The starting design was a nanobody of 123 residues, paired with a DUF2690 domain-containing protein from Micromonospora, and it had no well-defined place on that target. The structures and effects on binding described here all came from computer prediction, not from experiments at the bench.

Target sequence, possibly a single domain of the protein: MAAQQGCQTGAYVVVGFTLKDQNVTKQTHGDLWYSPACRAMWGDFNVPELMYPITGQLWTQPEYGGVNRLAASTTLVDTGNWTTPMVDWQQSVKFCGSHKGGIDPDMDLPSQGYNACTAWR

Starting nanobody: QVQLQESGGGLVQAGGSLRLSCAASERLSDDYAMGWFRQAPGREREFLAQIRLRRGSTYYAESVKDRTTISRDNAKNTVYLEMNNLNADDTGIYFCAAGRGPQVLEEGTVDYWGQGTQVTVSS

Structure prediction before any mutation:
């Protein structure tokens, strides 16, 4: 997440999750970030060890009904960090990690597991 | 400045129910959550419940979630706390709070506090 000009100021982690993989000793962690300056959210993965690809997804949910929207998705094939694009916090936001190529954002997935999500924020 | 006014405190019997109101002096933006904390004598102030003004989604402290309900009336800029099956440990000062941002309310991130209302649970 390079030059998000001004958006890094005062930004903080709202909530995170742990993506479990029995084939590694260091687990992937995802964090949902918020910028008060930009009124925006994004997801950040830290992948210290990876045996098989995983998928990161950022979902948005309209305030008063409507269809959940997949705002960002990527397949991670190597170690390192991945940061989603920002989305406006005008709508609820959920960040997920998956070994199955994606998840149903309406599922109540735990904050740690083989597939994991934050709660809607 | 936004002012939060609690009402509904007082003396209640053990096993009874608590019903508090908190009115905001003006409408808060949808970026806020409103909620409740309490402070028992000699203890630190603890979070009880919140409601997000955008969608009305609720979050409860684990210790009280089974007997607590937070709700709101948008037309009156008011949130309500109902807690059932009270016991002596529920005695304390109950504070309304409002804070901006997606996090669950924490003492350090609350923007507005009410003055508090005393609730005393008799044996």
């Amino acid at each position: 997440m390079a030059a998000q000009q001004g958006c890094q100021t005062g930004a903080y982690v709202v909530v995170g999750f742990t993506l479990k993989d029995q084939n590694v000793t260091k687990q992937t962690h995802g964090d949902l970030w918020y910028s008060p300056a930009c009124r925006a959210m994004w997801g950040d993965f830290n992948v210290p060890e990876l045996m098989y690809p995983i998928t990161g997804q950022l979902w948005t949910q309209p305030e008063y009904g409507g269809v959940n929207r997949l705002a960002a998705s990527t397949t991670l094939v190597d170690t390192g960090n991945w940061t989603t694009p920002m989305v406006d916090w005008q709508q609820s936001v959920k960040f997920c990690g998956s070994h199955k190529g994606g998840i149903d954002p309406d599922m109540d997935l735990p904050s740690q597991g083989y597939n994991a999500c934050t709660a809607w924020r | 400045q936004v002012q939060l006014q609690e009402s509904g405190g007082g003396l209640v019997q053990a096993g009874g129910s608590l019903r508090l109101s908190c009115a905001a002096s003006e409408r808060l933006s949808d970026d806020y959550a409103m909620g409740w904390f309490r402070q028992a004598p000699g203890r630190e102030r603890e979070f009880l419940a919140q409601i997000r003004l955008r969608r009305g989604s609720t979050y409860y402290a684990e210790s009280v979630k089974d007997r607590t309900t937070i709700s709101r009336d948008n037309a009156k800029n008011t949130v309500y706390l109902e807690m059932n099956n009270l016991n002596a440990d529920d005695t304390g000062i109950y504070f309304c709070a409002a804070g901006r941002g997606p996090q669950v309310l924490e003492e350090g991130t609350v923007d507005y506090w009410g003055q508090g209302t005393q609730v005393t649970v008799s044996s």

Residues are numbered sequentially along each chain, without an antibody numbering scheme. All mutations were in the binder's antigen-binding loops, the CDRs. Each mutant was made from the best design so far and compared with it, and a mutation was carried forward only if it was favored.

The first mutant, R54F in CDR2, was predicted to impair binding. It exchanged a flexible, positively charged side chain for a hydrophobic ring. Neither version had a reliable placement on the target, so no contact could account for the difference.

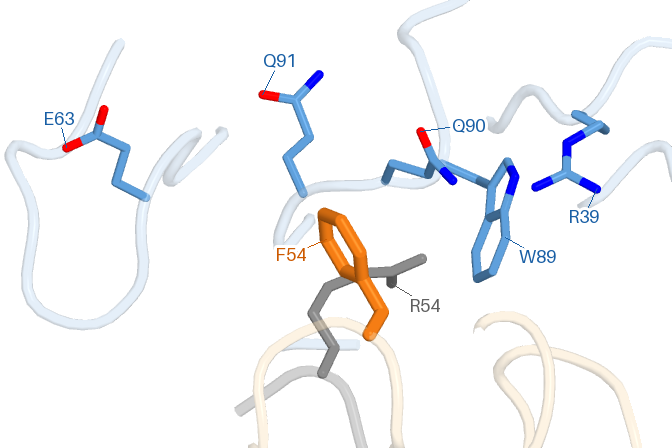
R54F near target R39, E63, W89, Q90 and Q91, with the old side chain in gray, the new one in orange and target residues in blue. Only one of the repeated predictions is pictured each time, with dashes for its possible hydrogen bonds; the text counts only contacts that most of the models share.

Q103M, in CDR3, was disfavored by the calculation. Methionine is about as long as glutamine but lacks its hydrogen-bonding amide. With the binder's position still uncertain, it was unclear whether that mattered.

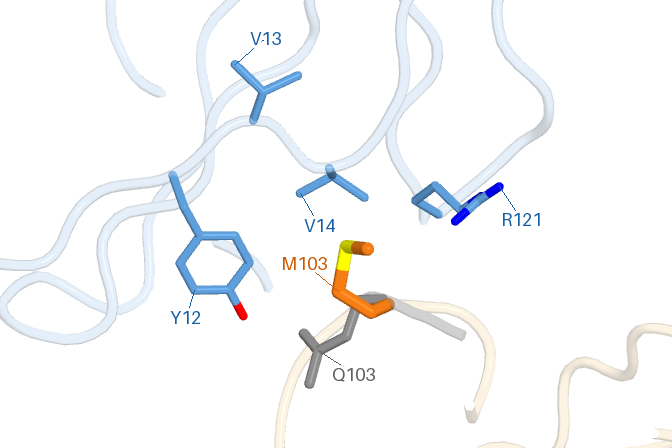
Q103M with target Y12, V13, V14 and R121.

R52E, in CDR2, left predicted binding about the same. Even a reversal of charge did not settle the binder on the target, and the arginine stayed.

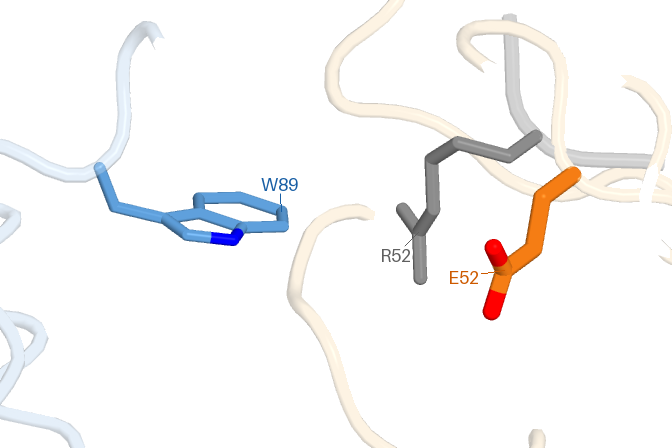
R52E beside target W89.

In CDR3, G101V brought a predicted loss. A branched side chain takes up room and restricts a backbone that glycine leaves flexible, though the docking was too uncertain to show either effect.

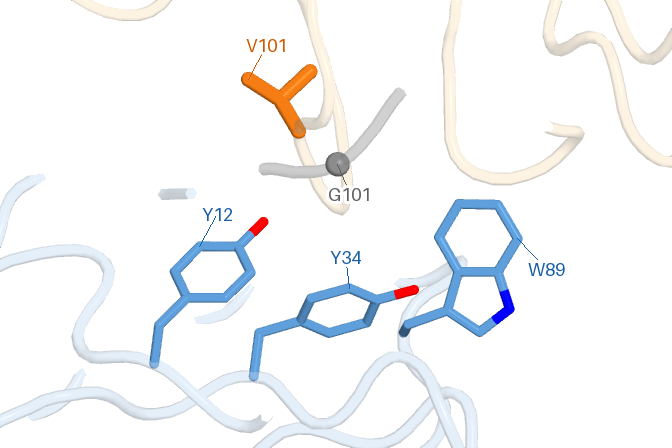
G101V with target Y12, Y34 and W89.

The calculation disfavored R52V. This put a short hydrophobic residue where the charged glutamate had been tolerated, but there were again no dependable contacts to explain the result.

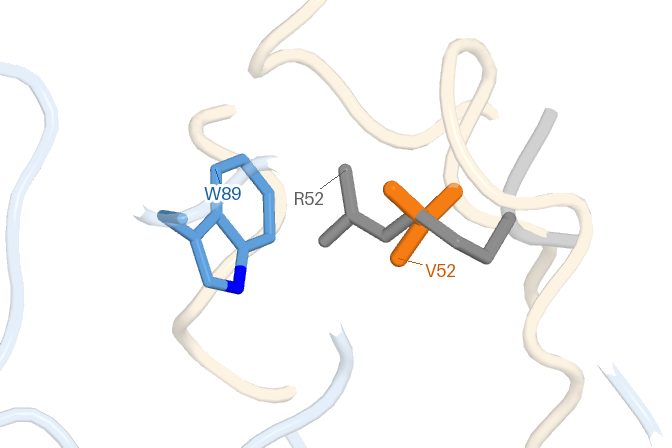
R52V and target W89.

G101R was predicted to impair binding, and the binder's placement remained unresolved. A long, charged side chain had now failed to help at the same position as a small hydrophobic one, hinting that glycine itself was useful there.

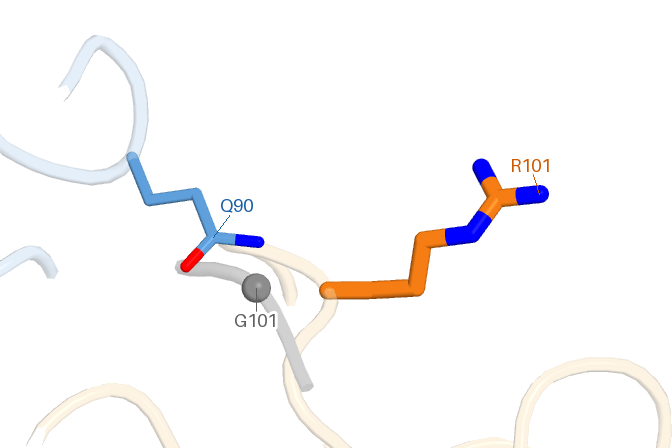
G101R with target Q90, the old binder being laid onto the new pose.

S57K, in CDR2, was predicted to improve binding and became the best design so far. The binder now adopted a defined position, with CDR2 and CDR3 against the target. Yet the new lysine made no consistent contact with the target, so its own interactions did not explain the gain.

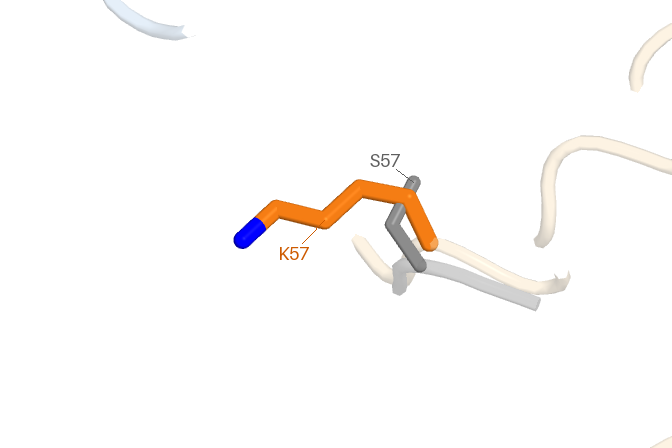
S57K, with no target residue close enough to be drawn.

On this new background, R54H gave a predicted loss. Binder R54 had rested against target E63, W89 and Q90 and hydrogen-bonded to the W89 backbone, despite lying near the like charge of target R39. With histidine, the binder's placement became uncertain again. Together with the phenylalanine result, this suggested that a rigid ring suited the position poorly.

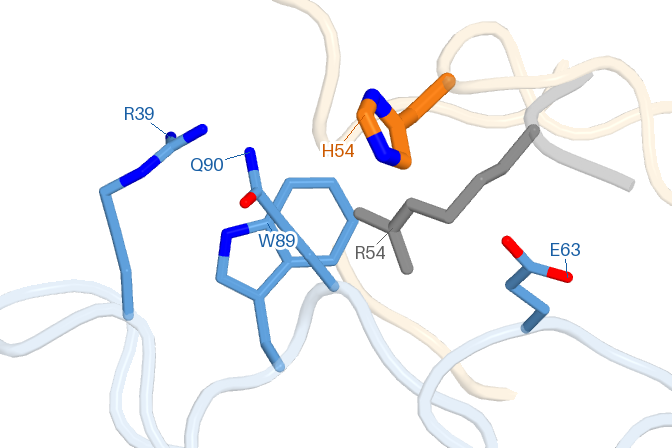
R54H among target R39, E63, W89 and Q90.

R52Q made little predicted difference and was not kept. Glutamine lay against target W89, as arginine had. Elsewhere, binder D30 gained a salt bridge to target R39, while binder R54 lost contact with target E63 and binder R55 lost its hydrogen bond and packing with target Q61. These shifts may have offset each other, and position 52 did not seem to need a positive charge.

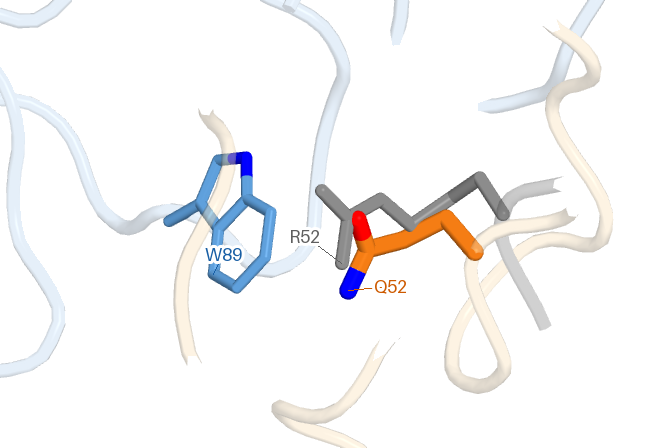
R52Q next to target W89.

Q103M, now made alongside K57, was strongly disfavored. Binder Q103 had both lain against target Y12 and hydrogen-bonded to it, whereas the methionine mutant could not be placed reliably. Methionine can cover an aromatic ring but is a poor hydrogen-bond partner, so the polar half of this interaction was probably important.

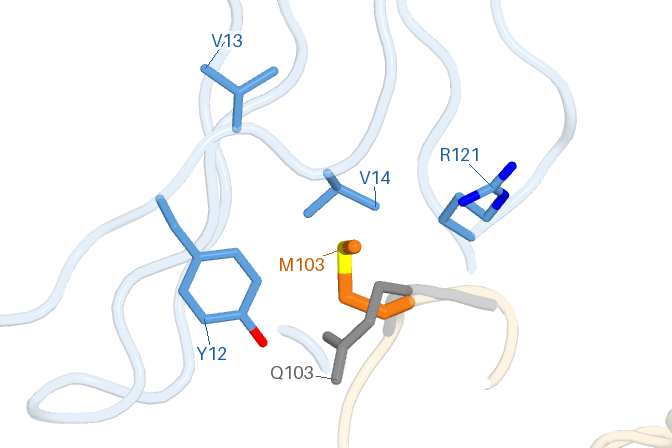
Q103M in the K57 design, with target Y12, V13, V14 and R121.

P102L, in CDR3, produced a large predicted loss. The proline had nestled among target V14, Y34, M41, W89 and R121, a largely hydrophobic patch, and with leucine the defined binding position disappeared. Since leucine is also hydrophobic, the patch probably called for proline's compact shape, or the loop relied on the way proline constrains its backbone.

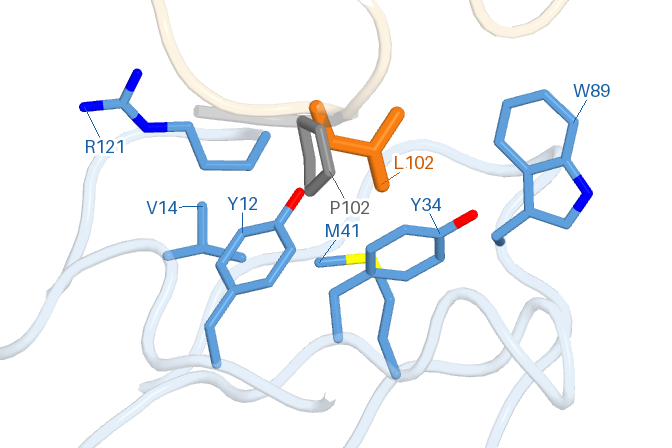
P102L amid target Y12, V14, Y34, M41, W89 and R121.

Y59D, in CDR2, was predicted to improve binding greatly and was carried forward with K57. The tyrosine had leaned on target R121 and hydrogen-bonded to the backbone of target W120. Aspartate instead formed a salt bridge with R121. Binder K57 picked up a hydrogen bond to the W120 backbone and came near R121, while binder R55 let go of target Q61. The new negative charge plausibly both held R121 and eased its repulsion of the lysine.

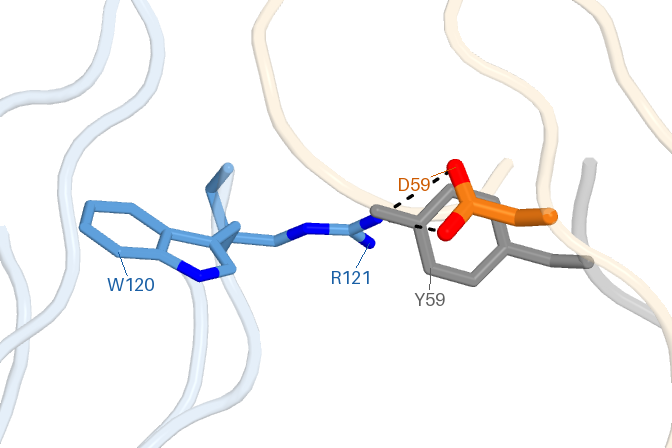
Y59D with target W120 and R121.

D59G was heavily disfavored by the calculation. The salt bridge vanished, and glycine made no lasting contact in its place. Binder K57 also lost its packing with target W120 and drew away from target R121, and binder P102 lost its packing with R121. Merely removing the bulky tyrosine was therefore unlikely to explain the previous gain, which seemed to depend on the carboxylate.

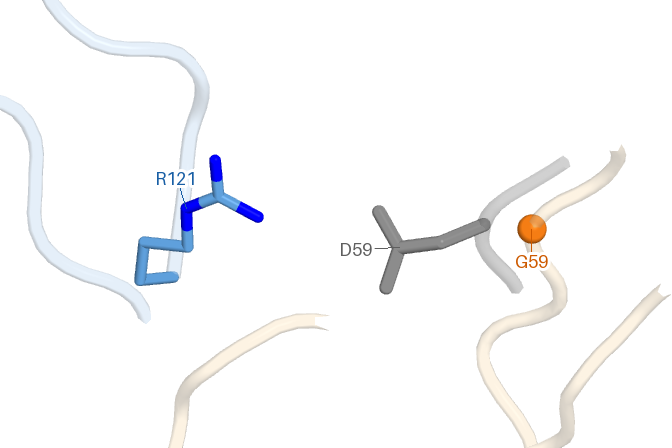
D59G and target R121.

With R54G, predicted binding was essentially unchanged, and arginine was retained. Glycine only grazed target Q90, giving up the arginine's packing and its hydrogen bond to the target W89 backbone, but also removing a positive charge near target R39. Binder R52 took over the bond to W89, and binder K57 settled against target Y64 and R121. The R54 side chain thus looked dispensable here. The earlier losses may have come from introducing rings, although those mutants had different backgrounds.

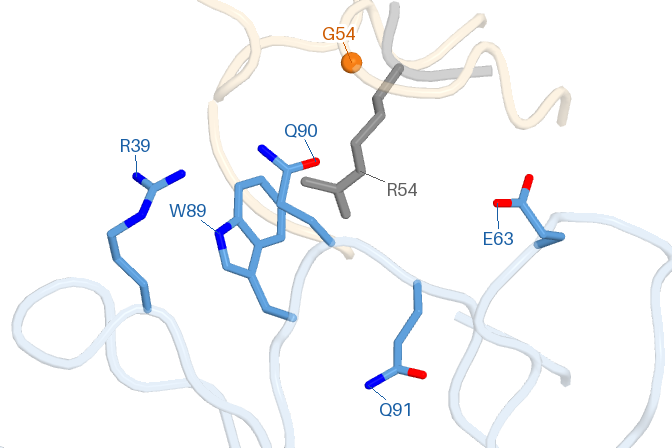
R54G with target R39, E63, W89, Q90 and Q91.

V104F, in CDR3, was predicted to impair binding severely. Valine had only brushed target R121, while phenylalanine pressed against it. However, the salt bridge from binder D59 to R121 broke, binder K57 was no longer near that arginine, and binder R55 lost contact with target E63. The ring probably crowded out a more valuable interaction, a reminder that an added contact can cost more than it brings.

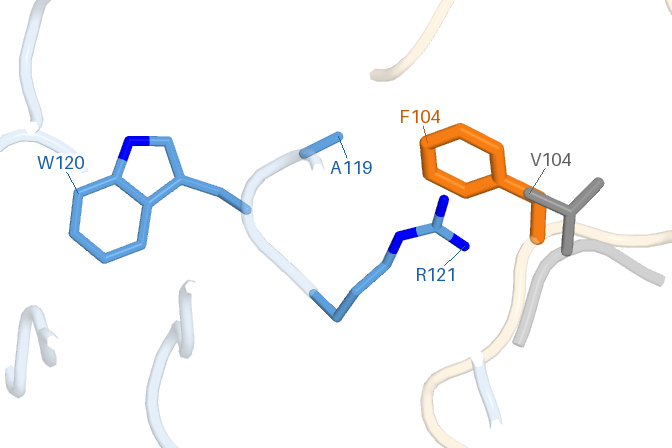
V104F near target A119, W120 and R121.

For G101L, the calculation gave a large loss. Glycine had made only light contact with target Y12, Y34 and W89, and leucine left the binder without a trustworthy position. Valine, arginine and leucine had all been disfavored here. The likely reading was that these aromatic residues left little room for a side chain, or that the loop needed a backbone shape that glycine adopts most easily.

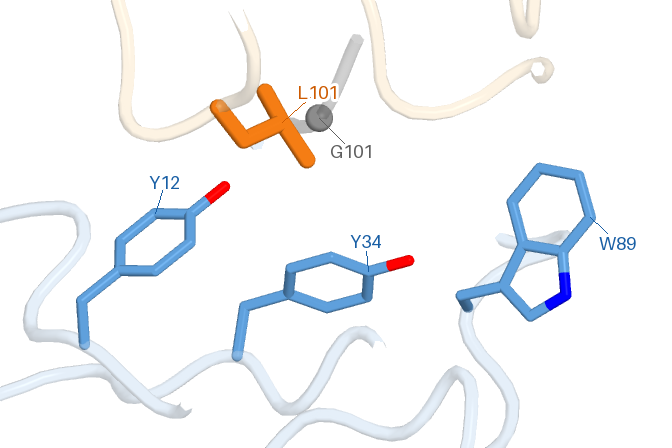
G101L facing target Y12, Y34 and W89.

R55Y, in CDR2, was roughly neutral in the prediction and was not adopted. Arginine had lain against target E63 and Y64. Tyrosine kept the Y64 contact and hydrogen-bonded to the backbones of target P62 and Q90, but binder K57 lost its bond to the target W120 backbone. The gains and losses appeared to cancel.

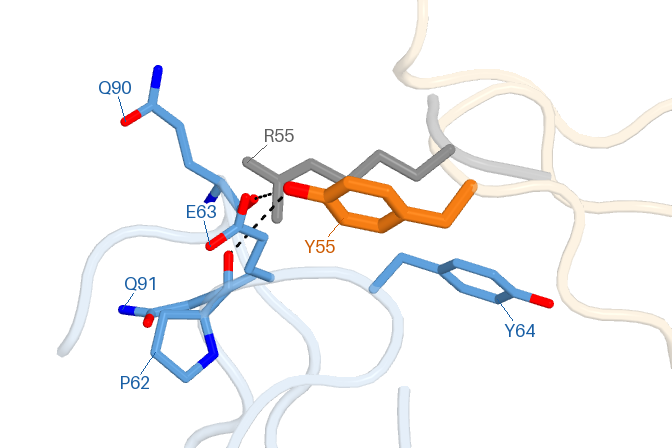
R55Y with target P62, E63, Y64, Q90 and Q91.

R55I yielded a predicted gain and was kept. Isoleucine sat against target Q90 and Q91 instead of E63 and Y64. Around it, binder D30 gained a backbone hydrogen bond to Q90, binder K57 reached Y64, and binder R52 hydrogen-bonded to the target W89 backbone. Binder R54 left W89 and moved away from the like charge of target R39. Because tyrosine had also removed the charge at position 55 without a gain, the compact, branched shape of isoleucine probably mattered, perhaps by letting the loop reseat itself.

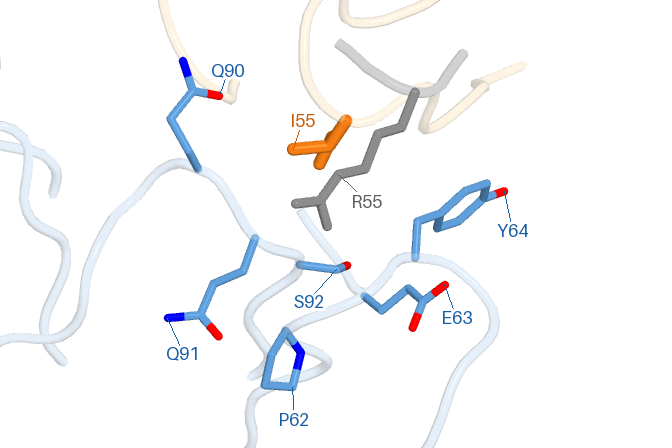
R55I with target P62, E63, Y64, Q90, Q91 and S92.

The best design overall combined S57K, Y59D and R55I, all in CDR2. It was predicted to bind far better than the starting nanobody, and its modelled interface was confident.

Final nanobody: QVQLQESGGGLVQAGGSLRLSCAASERLSDDYAMGWFRQAPGREREFLAQIRLRIGKTDYAESVKDRTTISRDNAKNTVYLEMNNLNADDTGIYFCAAGRGPQVLEEGTVDYWGQGTQVTVSS

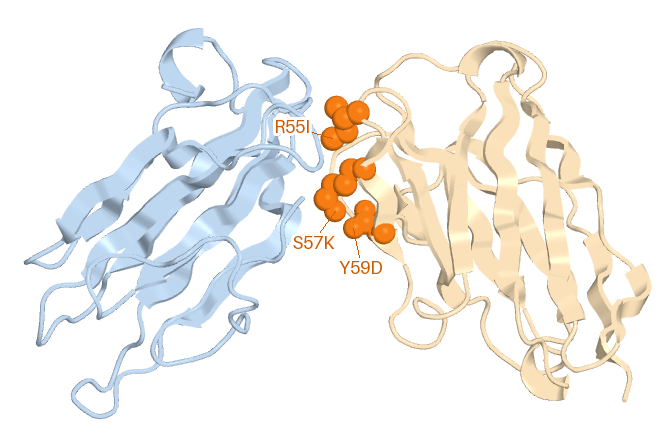
The whole final complex, with the target in pale blue, the binder in pale orange and the side chains that differ from the start as orange spheres.

Taken together, the predictions favored a binder that fitted the target's hydrophobic patch closely and paired the charges beside it. CDR3 supplied the close fit, with P102 against target V14, Y34, M41 and W89 and its backbone hydrogen-bonded to target R121. On either side, the preferred residues were glycine at 101 and glutamine at 103, whose amide could hydrogen-bond to target Y12.

In CDR2, the clearest preference was for aspartate at 59, opposite target R121. Lysine was favored over serine at 57 and ended up along target Y64, W120 and R121, while a compact hydrophobic residue at 55 suited target Q90 and Q91. Binder R52 and R54 touched target W89 and Q90, respectively, but had proved replaceable in earlier designs, by glutamate or glutamine at 52 and glycine at 54. In CDR1, D30 made its backbone bond to Q90, and D31 lay against W89 and formed a salt bridge with target R39, although neither was tested by mutation.

The predictions argued against adding a side chain at 101, replacing P102 with leucine, removing the amide at 103, and placing valine at 52 or a ring at 54. They also strongly disfavored changes that cost D59 its salt bridge to target R121, whether by removing the acid or by putting a bulky residue at 104.